# Interface variants of an antibody Fv against a ring-cleavage dioxygenase

The target is a ring-cleavage dioxygenase from Alphaproteobacteria.

Target sequence: MSRINYSLNHVGIHVIDIDVMTNFYTSFFGFVVTDERTDVNPIRFMTMSPDEHHQLLLAWGRAPDSPSTVAQISFLLDDFAQLRQVYEKATTDPRVRNVWTLDHGNSWTVYFKDPEDNTIETYVHTPWHVSQPYGTPIDFSQSDEEIYAATEKASLANPTYRTAEEFRAELIEKLAG

Starting Fv, numbered sequentially along each chain: VH: EVQLVESGGGLVQPGGSLRLSCAASGLTYSNDDMRWVRQAPGKGLEWVSLISSIGRIYYADSVKGRFIISRHNSKNILYLQMNSLRAEDTAVYFCARVIYRKPEVVWGQGTAVTVSA VL: DIQLTQSPSFLSASVGDRVTITCRASQGIIEELAWYQQKPGRAPKLLIYAADNLQSGVPSRFSGSGSGTVFTLTISSLQPEDFATYYCQQSLRNPYTFGQGTKLEIK

Predicted complex (target, then binder):
Amino acid sequence: MSRINYSLNHVGIHVIDIDVMTNFYTSFFGFVVTDERTDVNPIRFMTMSPDEHHQLLLAWGRAPDSPSTVAQISFLLDDFAQLRQVYEKATTDPRVRNVWTLDHGNSWTVYFKDPEDNTIETYVHTPWHVSQPYGTPIDFSQSDEEIYAATEKASLANPTYRTAEEFRAELIEKLAG
Amino acid sequence: EVQLVESGGGLVQPGGSLRLSCAASGLTYSNDDMRWVRQAPGKGLEWVSLISSIGRIYYADSVKGRFIISRHNSKNILYLQMNSLRAEDTAVYFCARVIYRKPEVVWGQGTAVTVSA
Amino acid sequence: DIQLTQSPSFLSASVGDRVTITCRASQGIIEELAWYQQKPGRAPKLLIYAADNLQSGVPSRFSGSGSGTVFTLTISSLQPEDFATYYCQQSLRNPYTFGQGTKLEIK
Repeated sequence: MSRINYSLNHVGIHVIDIDVMTNFYTSFFGFVVTDERTDVNPIRFMTMSPDEHHQLLLAWGRAPDSPSTVAQISFLLDDFAQLRQVYEKATTDPRVRNVWTLDHGNSWTVYFKDPEDNTIETYVHTPWHVSQPYGTPIDFSQSDEEIYAATEKASLANPTYRTAEEFRAELIEKLAG
Repeated sequence: EVQLVESGGGLVQPGGSLRLSCAASGLTYSNDDMRWVRQAPGKGLEWVSLISSIGRIYYADSVKGRFIISRHNSKNILYLQMNSLRAEDTAVYFCARVIYRKPEVVWGQGTAVTVSA
Repeated sequence: DIQLTQSPSFLSASVGDRVTITCRASQGIIEELAWYQQKPGRAPKLLIYAADNLQSGVPSRFSGSGSGTVFTLTISSLQPEDFATYYCQQSLRNPYTFGQGTKLEIK
């Protein structure tokens, strides 16, 4: 059966202070602003990819006293060494609040709040799968090898354990049909 | 209350230069969108130049290459250096500042520039 | 550049009248249009932004509508202080161009 193929390519969020949020996302993540509207109702378009005009749109208009409605926005990293770098960057940045970490079994993650209290996840895939929700904090005082071994041990002990390859195969079957 | 005051207008001969200033008072230091808009006698509003909140600079084709917009962030002053002035540059020049948080566009009262022999 | 054309260029009306000014954009600007009022010798004053949002401090007799390429400013009951020149300005992207203006005179 032929299916419509969609890809999630960008999201927009309303912001309270577009300057603070632009400065955060450009300096913390390395986003580049590609276009803007600078009238009374400003918008900033930004990307980290040469293939997309924007991956993130910031639009002024969030009420100052409103809680965040963003459950999370997630960024995939290349490897665990990058995750450690993000952990160190987030824990030392005064604009970042509430840094926490989870070993989900199927991913290693560093979470934090951006300047407007939206939850940001940065993560790396593991070679394993365990059913979600699941997680224990990551001890970044350990070496990358020690963390890897700890996640492997905990994942193998979990009754829902699969290799990431086995889970992917199961998911391929579900998406087919 | 945010107020803008333009200065530096006057009478100048064709080919001459003038530097307009726009000083802001009553605001905290921020990188607002800042604009120059002119109005020739008896004519409509014409945008001239702006510097965006992220520092991008735009000019109307009629002034490109002759006018230079700039700002001094710590003093909240916007400038317009006008070179190679022509008779058609005769106008009242307004500065404007977009304060998106309110939202509001604040205008100065304008400074007159007359270019004639 | 996005060109804006206002109609009429000149309008004469009596106190209490309902008046409408139209702004037509050369290309679609979604809802990103502002309306300004300017009295002789004065700086422009923002009335409406994003087609239909009334600026703080502007009387409720002013309203805006439209989307795409055609927009209107309406004054529901004209007052003596409303005679002025009215400009539309597109606010979608730089350069934020103006319409040529509509001069409103009181009969």

All structures and binding changes described here are computational predictions, not experimental observations.

## The heavy-chain loops

In the first trial, the binder is altered by VH D32->V, D33->S and I54->L. VH D32 has no stable contact, VH D33 hydrogen-bonds to target T38, and VH I54 rests against target E36 and R44. The predicted grip is greatly loosened, and the starting design remains the current lead. The variant cannot be placed reliably, so its contacts offer no explanation.

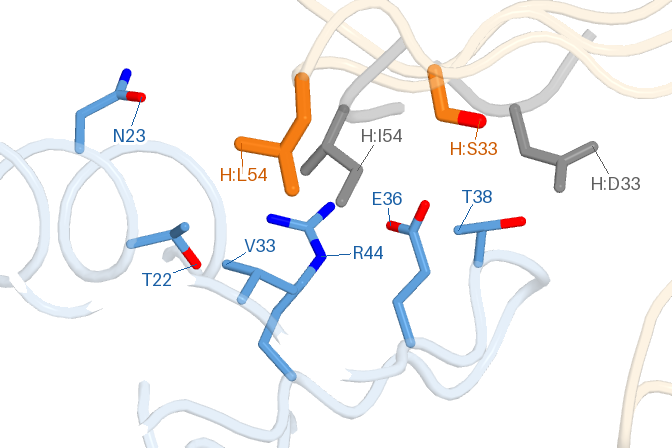
VH I54->L and D33->S near target E36, T38 and R44, with old side chains gray, new ones orange and target residues blue. These views use one predicted model apiece and draw its polar contacts as dashes; the discussion ignores those that don't recur across predictions.

The second trial combines VH I54->L with VH Y100->Q and VL P95->V. VH Y100, in CDR-H3, hydrogen-bonds to target D17 and the I18 and D19 backbone, and leans on V40, P42 and W60. VL P95 lies clear of the target. The result is predicted to be a far better binder and becomes the current lead. VH L54 keeps the isoleucine's contacts, while VH Q100 only grazes target D19. VL N94 gains hydrogen bonds to the target E36 and T38 backbone, and VH D33 trades target T38 for the D39 backbone. Better seating of this stretch may outweigh the lost aromatic contacts, although no replacement can be credited alone.

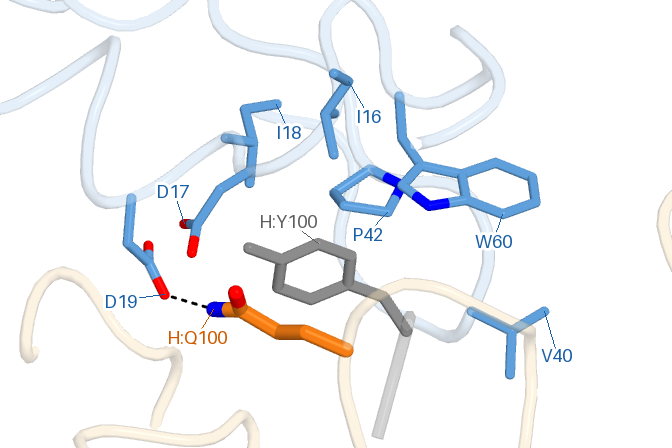
VH Y100->Q with target D17, I18, D19, V40, P42 and W60.

The next trial tests VH D33->S, VH R101->T and VL I29->F. VH D33 binds the target D39 backbone, VH R101 forms a salt bridge with target D17, and VL I29 makes no lasting contact. Introducing them lowers the predicted affinity, and the lead stands. Both new VH side chains barely reach the target, VH R35 loses its salt bridge to target D39, and VH D32 sits near the like-charged target D19. Poorer electrostatics is a plausible cause.

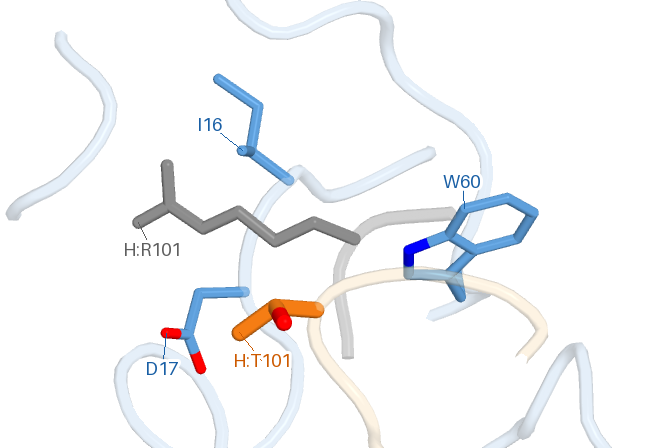
VH R101->T with target I16, D17 and W60.

## CDR-L3 and CDR-H2

VH R56->F, VH K102->R, VL N94->I and VL Y96->G follow. VH R56 hydrogen-bonds to the target V33 backbone, VL N94 and Y96 both bond to target T38, and VH K102 is unengaged. I would call this set a heavy loser for predicted binding, and it is dropped. No dependable complex emerges, but phenylalanine, isoleucine and glycine all lack the side-chain groups that made those bonds.

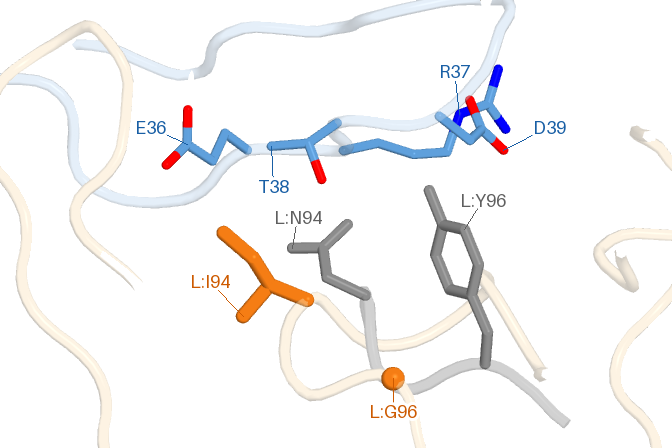
VL N94->I and Y96->G with target E36, R37, T38 and D39.

The binder is next altered by VH S53->T, VH L54->R, VL Y49->E and VL N94->S. VH S53 hydrogen-bonds to target D19 and R44, VH L54 adjoins target E36 and R44, the framework residue VL Y49 covers target V40 and N41, and VL N94 holds target E36 and T38. Its modelled grip is much weakened, leaving the lead unchanged. The binding geometry is uncertain, though an arginine beside target R44 and a glutamate over V40 both seem chemically ill-suited.

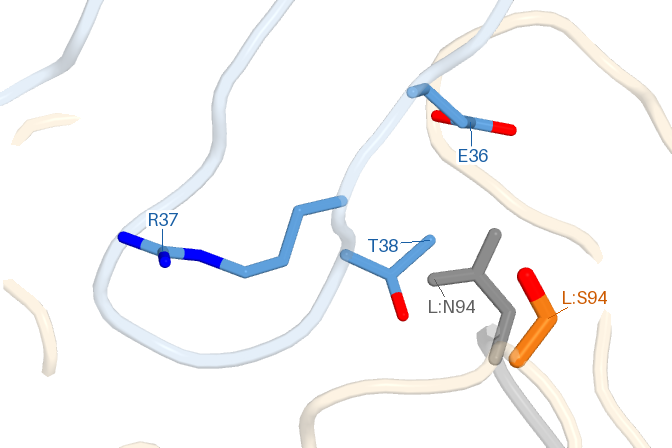
VL N94->S, laid onto the earlier design's pose, with target E36, R37 and T38.

## Around target D17, D19 and T38

Another trial joins VH N31->S, D32->V and R101->T with VL N53->K. VH N31 brushes target D19, VH R101 pairs with target D17, and neither VH D32 nor VL N53 has a steady partner. The model indicates a better binder, and all four replacements enter the current lead. VH V32 now meets target P42, VH S30 settles against target D19, and VH Q100 hydrogen-bonds to target D17 and D19. VH T101 gives up the salt bridge, and VL K53 makes no stable contact. Exchanging an acid near target D19 for a small hydrophobic residue may account for the gain. VH D32->V and R101->T each appeared earlier in a losing set, so a replacement cannot be judged simply by its group's fate.

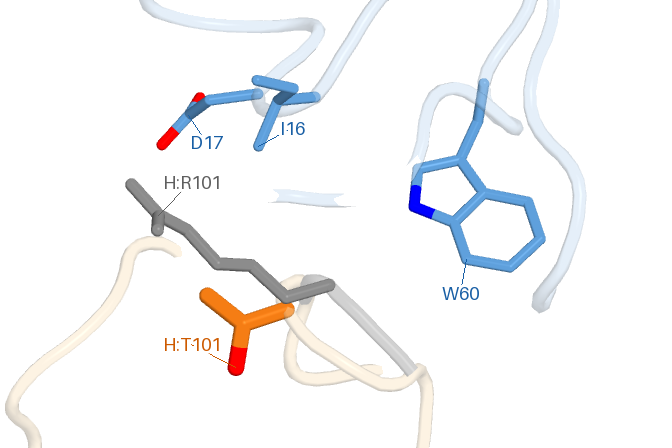
VH R101->T with target I16, D17 and W60.

VH S30->N, VH D33->S and VL E32->Y come next. VH S30 hydrogen-bonds to target D19, VH D33 contacts target T38 and the D39 backbone, and VL E32 forms a salt bridge with target R37. Introducing the three reduces the computed affinity, and none is kept. VH N30 disengages, VH S33 bonds to the target T38 backbone instead, and VL Y32 still touches target R37 but cannot pair with its charge. These losses apparently outweigh new hydrogen bonds elsewhere. Every set containing VH D33->S has so far fared worse, although it is never tested alone.

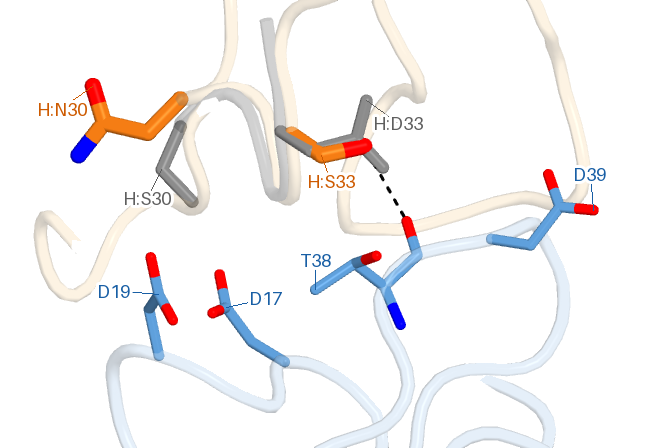
VH D33->S and S30->N with target D17, D19, T38 and D39.

## The target segment from V33 to V40

The following trial makes VH R35->Y, L50->F, S53->T and P103->S. In that order, the original residues pair with target D39, lie against T38, hydrogen-bond to D19 and R44, and rest on V40 and W60. I would judge the combination a major loss for predicted binding, and the lead is retained. Without a trustworthy pose, the removed salt bridge and crowding by larger side chains are only candidate causes.

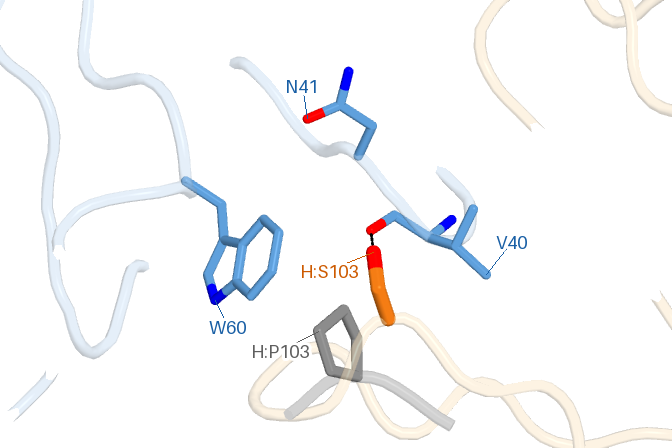
VH P103->S with target V40, N41 and W60.

The binder then receives VH R56->A, VH T101->S and VL S91->D. VH R56 hydrogen-bonds to the target V33 and T34 backbone, while VH T101 and VL S91 lightly touch target W60 and D39, respectively. Its hold is predicted to slacken sharply, so the set is discarded. The model finds no convincing placement. Alanine cannot supply the arginine's bonds, and an aspartate beside target D39 may be repelled.

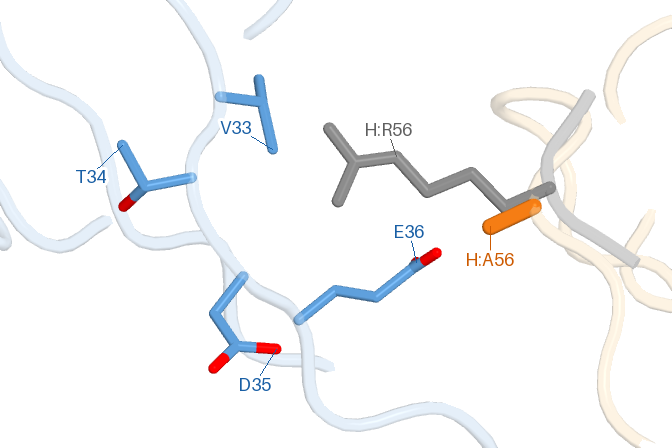
VH R56->A with target V33, T34, D35 and E36.

## The surface around target D19, V33 and R44

VH S30->L, V32->M, S53->A and Q100->D are tried together. VH S30, S53 and Q100 all hydrogen-bond to target D19, and VH V32 sits against target P42. The prediction is a much worse binder, and the lead stays. VH M32 preserves the contact with target P42, but VH L30 and D100 lose their contacts and VH A53 scarcely reaches target D19 or R44. The likely problem is that target D19 loses its hydrogen-bond donors and is offered a like charge.

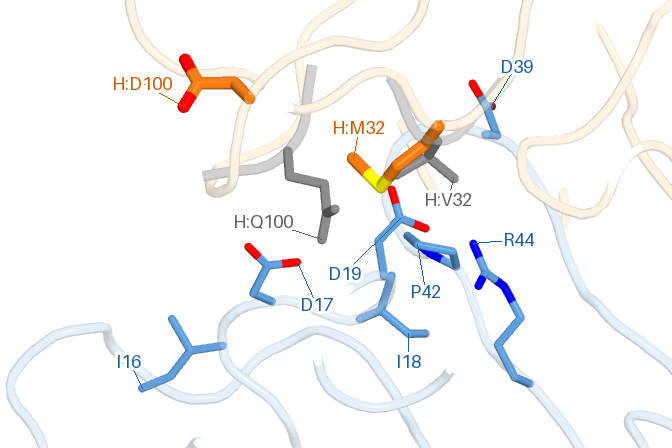
VH Q100->D and V32->M with target D17, I18, D19, P42 and R44.

A further trial comprises VH S53->G, L54->Y and Y58->R with VL A50->V. VH S53 bonds to target D19 and R44, VH L54 fits against target V33, E36 and R44, VH Y58 hydrogen-bonds to target E36, and VL A50 skims target N41. Introducing them greatly lowers the expected affinity, and they are not adopted. The pose is unresolved, but the missing serine hydroxyl and a bulky ring at VH 54 could each disturb CDR-H2.

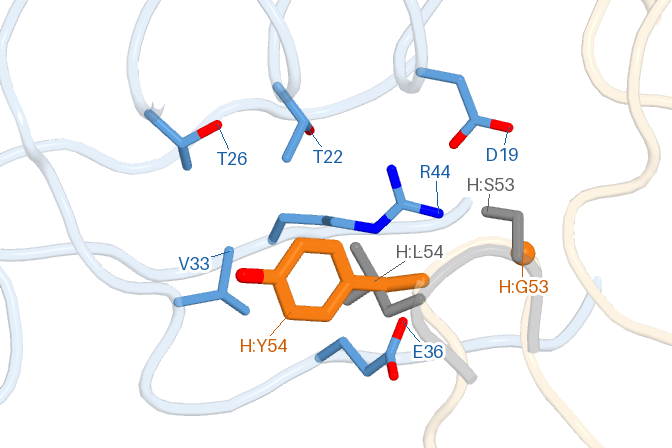
VH L54->Y and S53->G with target D19, T22, V33, E36 and R44.

VH L54->W, VH P103->F, VL A50->G and VL Y96->F revisit two of these positions. They also replace the VH proline lying on target V40 and W60, and the VL tyrosine bonded to target T38 and the D39 backbone. I would count this as a large predicted loss, and the lead holds. VH W54 reaches target T22 and T26 but leaves E36 and R44, VH F103 loses target V40, and VL F96 lacks the bonding hydroxyl. VH R56 gains a salt bridge to target D35 but releases V33. The larger rings appear to displace useful contacts.

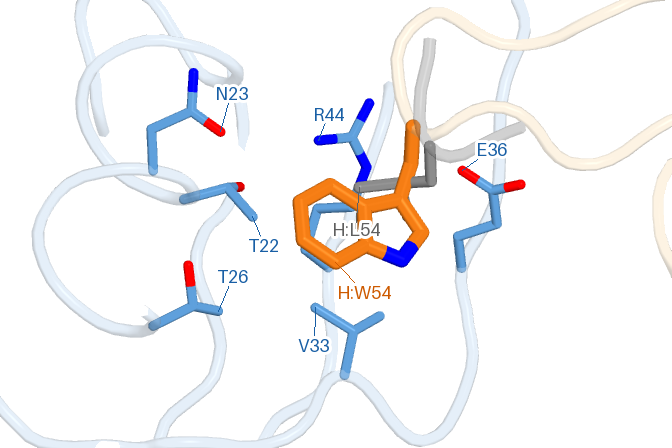
VH L54->W with target T22, T26, V33, E36 and R44.

The binder is also altered by VH S30->I, L50->F and R56->N, at residues that engage target D19, T38 and the V33 and T34 backbone, respectively. Its computed grip is greatly loosened, and the lead is unchanged. VH F50 still meets target T38, but VH I30 cannot hydrogen-bond to target D19, and the shorter VH N56 bonds to target E36 instead of the backbone. The lost hydrogen bonds probably contribute.

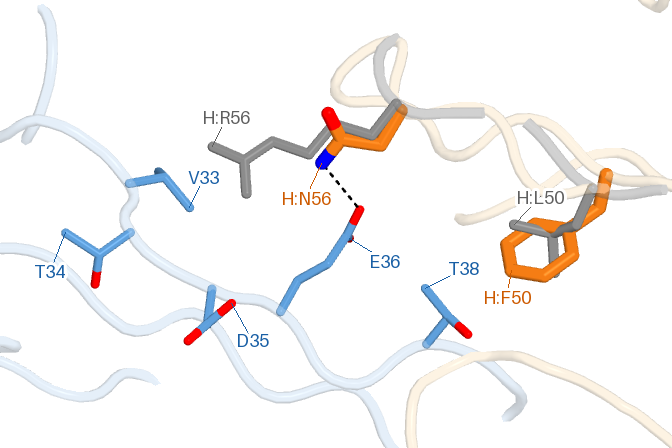
VH R56->N and L50->F with target V33, T34, E36 and T38.

VH S52->K, Q100->E and P103->S change a serine bonded to target E36, the glutamine bonded to target D17, D19 and the I18 backbone, and the proline on target V40 and W60. This variant is predicted to be a far poorer binder and is set aside. No reliable structure is obtained, but glutamate, like aspartate earlier, would bring negative charge to an already acidic patch.

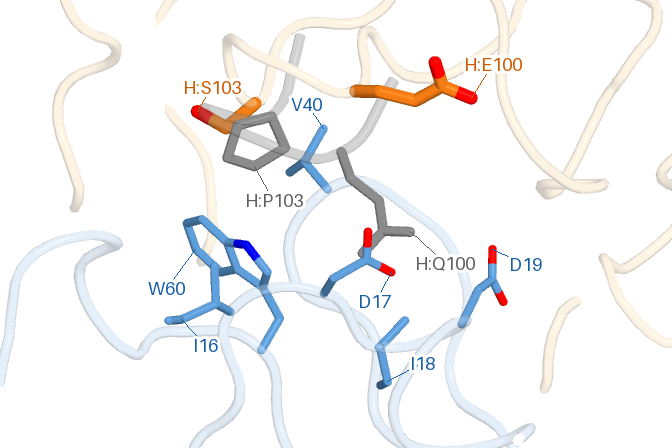
VH Q100->E and P103->S, laid onto the earlier design's pose, with target D17, I18, D19, V40 and W60.

## What the target favors

The best design is the lead from the sixth trial, carrying VH N31->S, D32->V, I54->L, Y100->Q and R101->T, with VL N53->K and P95->V. It is predicted to bind far better than the starting Fv, through a confidently modelled interface.

Final sequence: VH: EVQLVESGGGLVQPGGSLRLSCAASGLTYSSVDMRWVRQAPGKGLEWVSLISSLGRIYYADSVKGRFIISRHNSKNILYLQMNSLRAEDTAVYFCARVIQTKPEVVWGQGTAVTVSA VL: DIQLTQSPSFLSASVGDRVTITCRASQGIIEELAWYQQKPGRAPKLLIYAADKLQSGVPSRFSGSGSGTVFTLTISSLQPEDFATYYCQQSLRNVYTFGQGTKLEIK

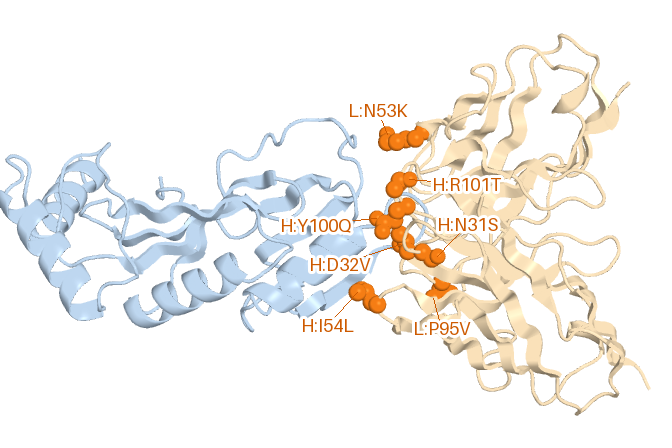
The final complex, with the target pale blue, the binder pale orange and side chains that differ from the start as orange spheres.

Because replacements were always grouped, preferences at single positions are inferences. The predictions favor neutral hydrogen-bond donors at target D17 and D19, supplied by VH S30, S53 and Q100. Along target V33 to D39, they favor the long reach of VH R56 and hydrogen bonds from VH D33, S52 and Y58 and VL N94 and Y96, with salt bridges from VH R35 to target D39 and VL E32 to target R37. Compact nonpolar residues suit the remaining contacts: VH V32 at target P42, VH L54 at target V33, and VH V98 and P103 at target V40, which VL Y49 also covers.

The predictions argue against acids at VH 100 or VL 91, aromatic rings at VH 50, 54 or 103, shortening VH D33 or R56, and removing the hydroxyls of VH S30, VH S53 or VL Y96.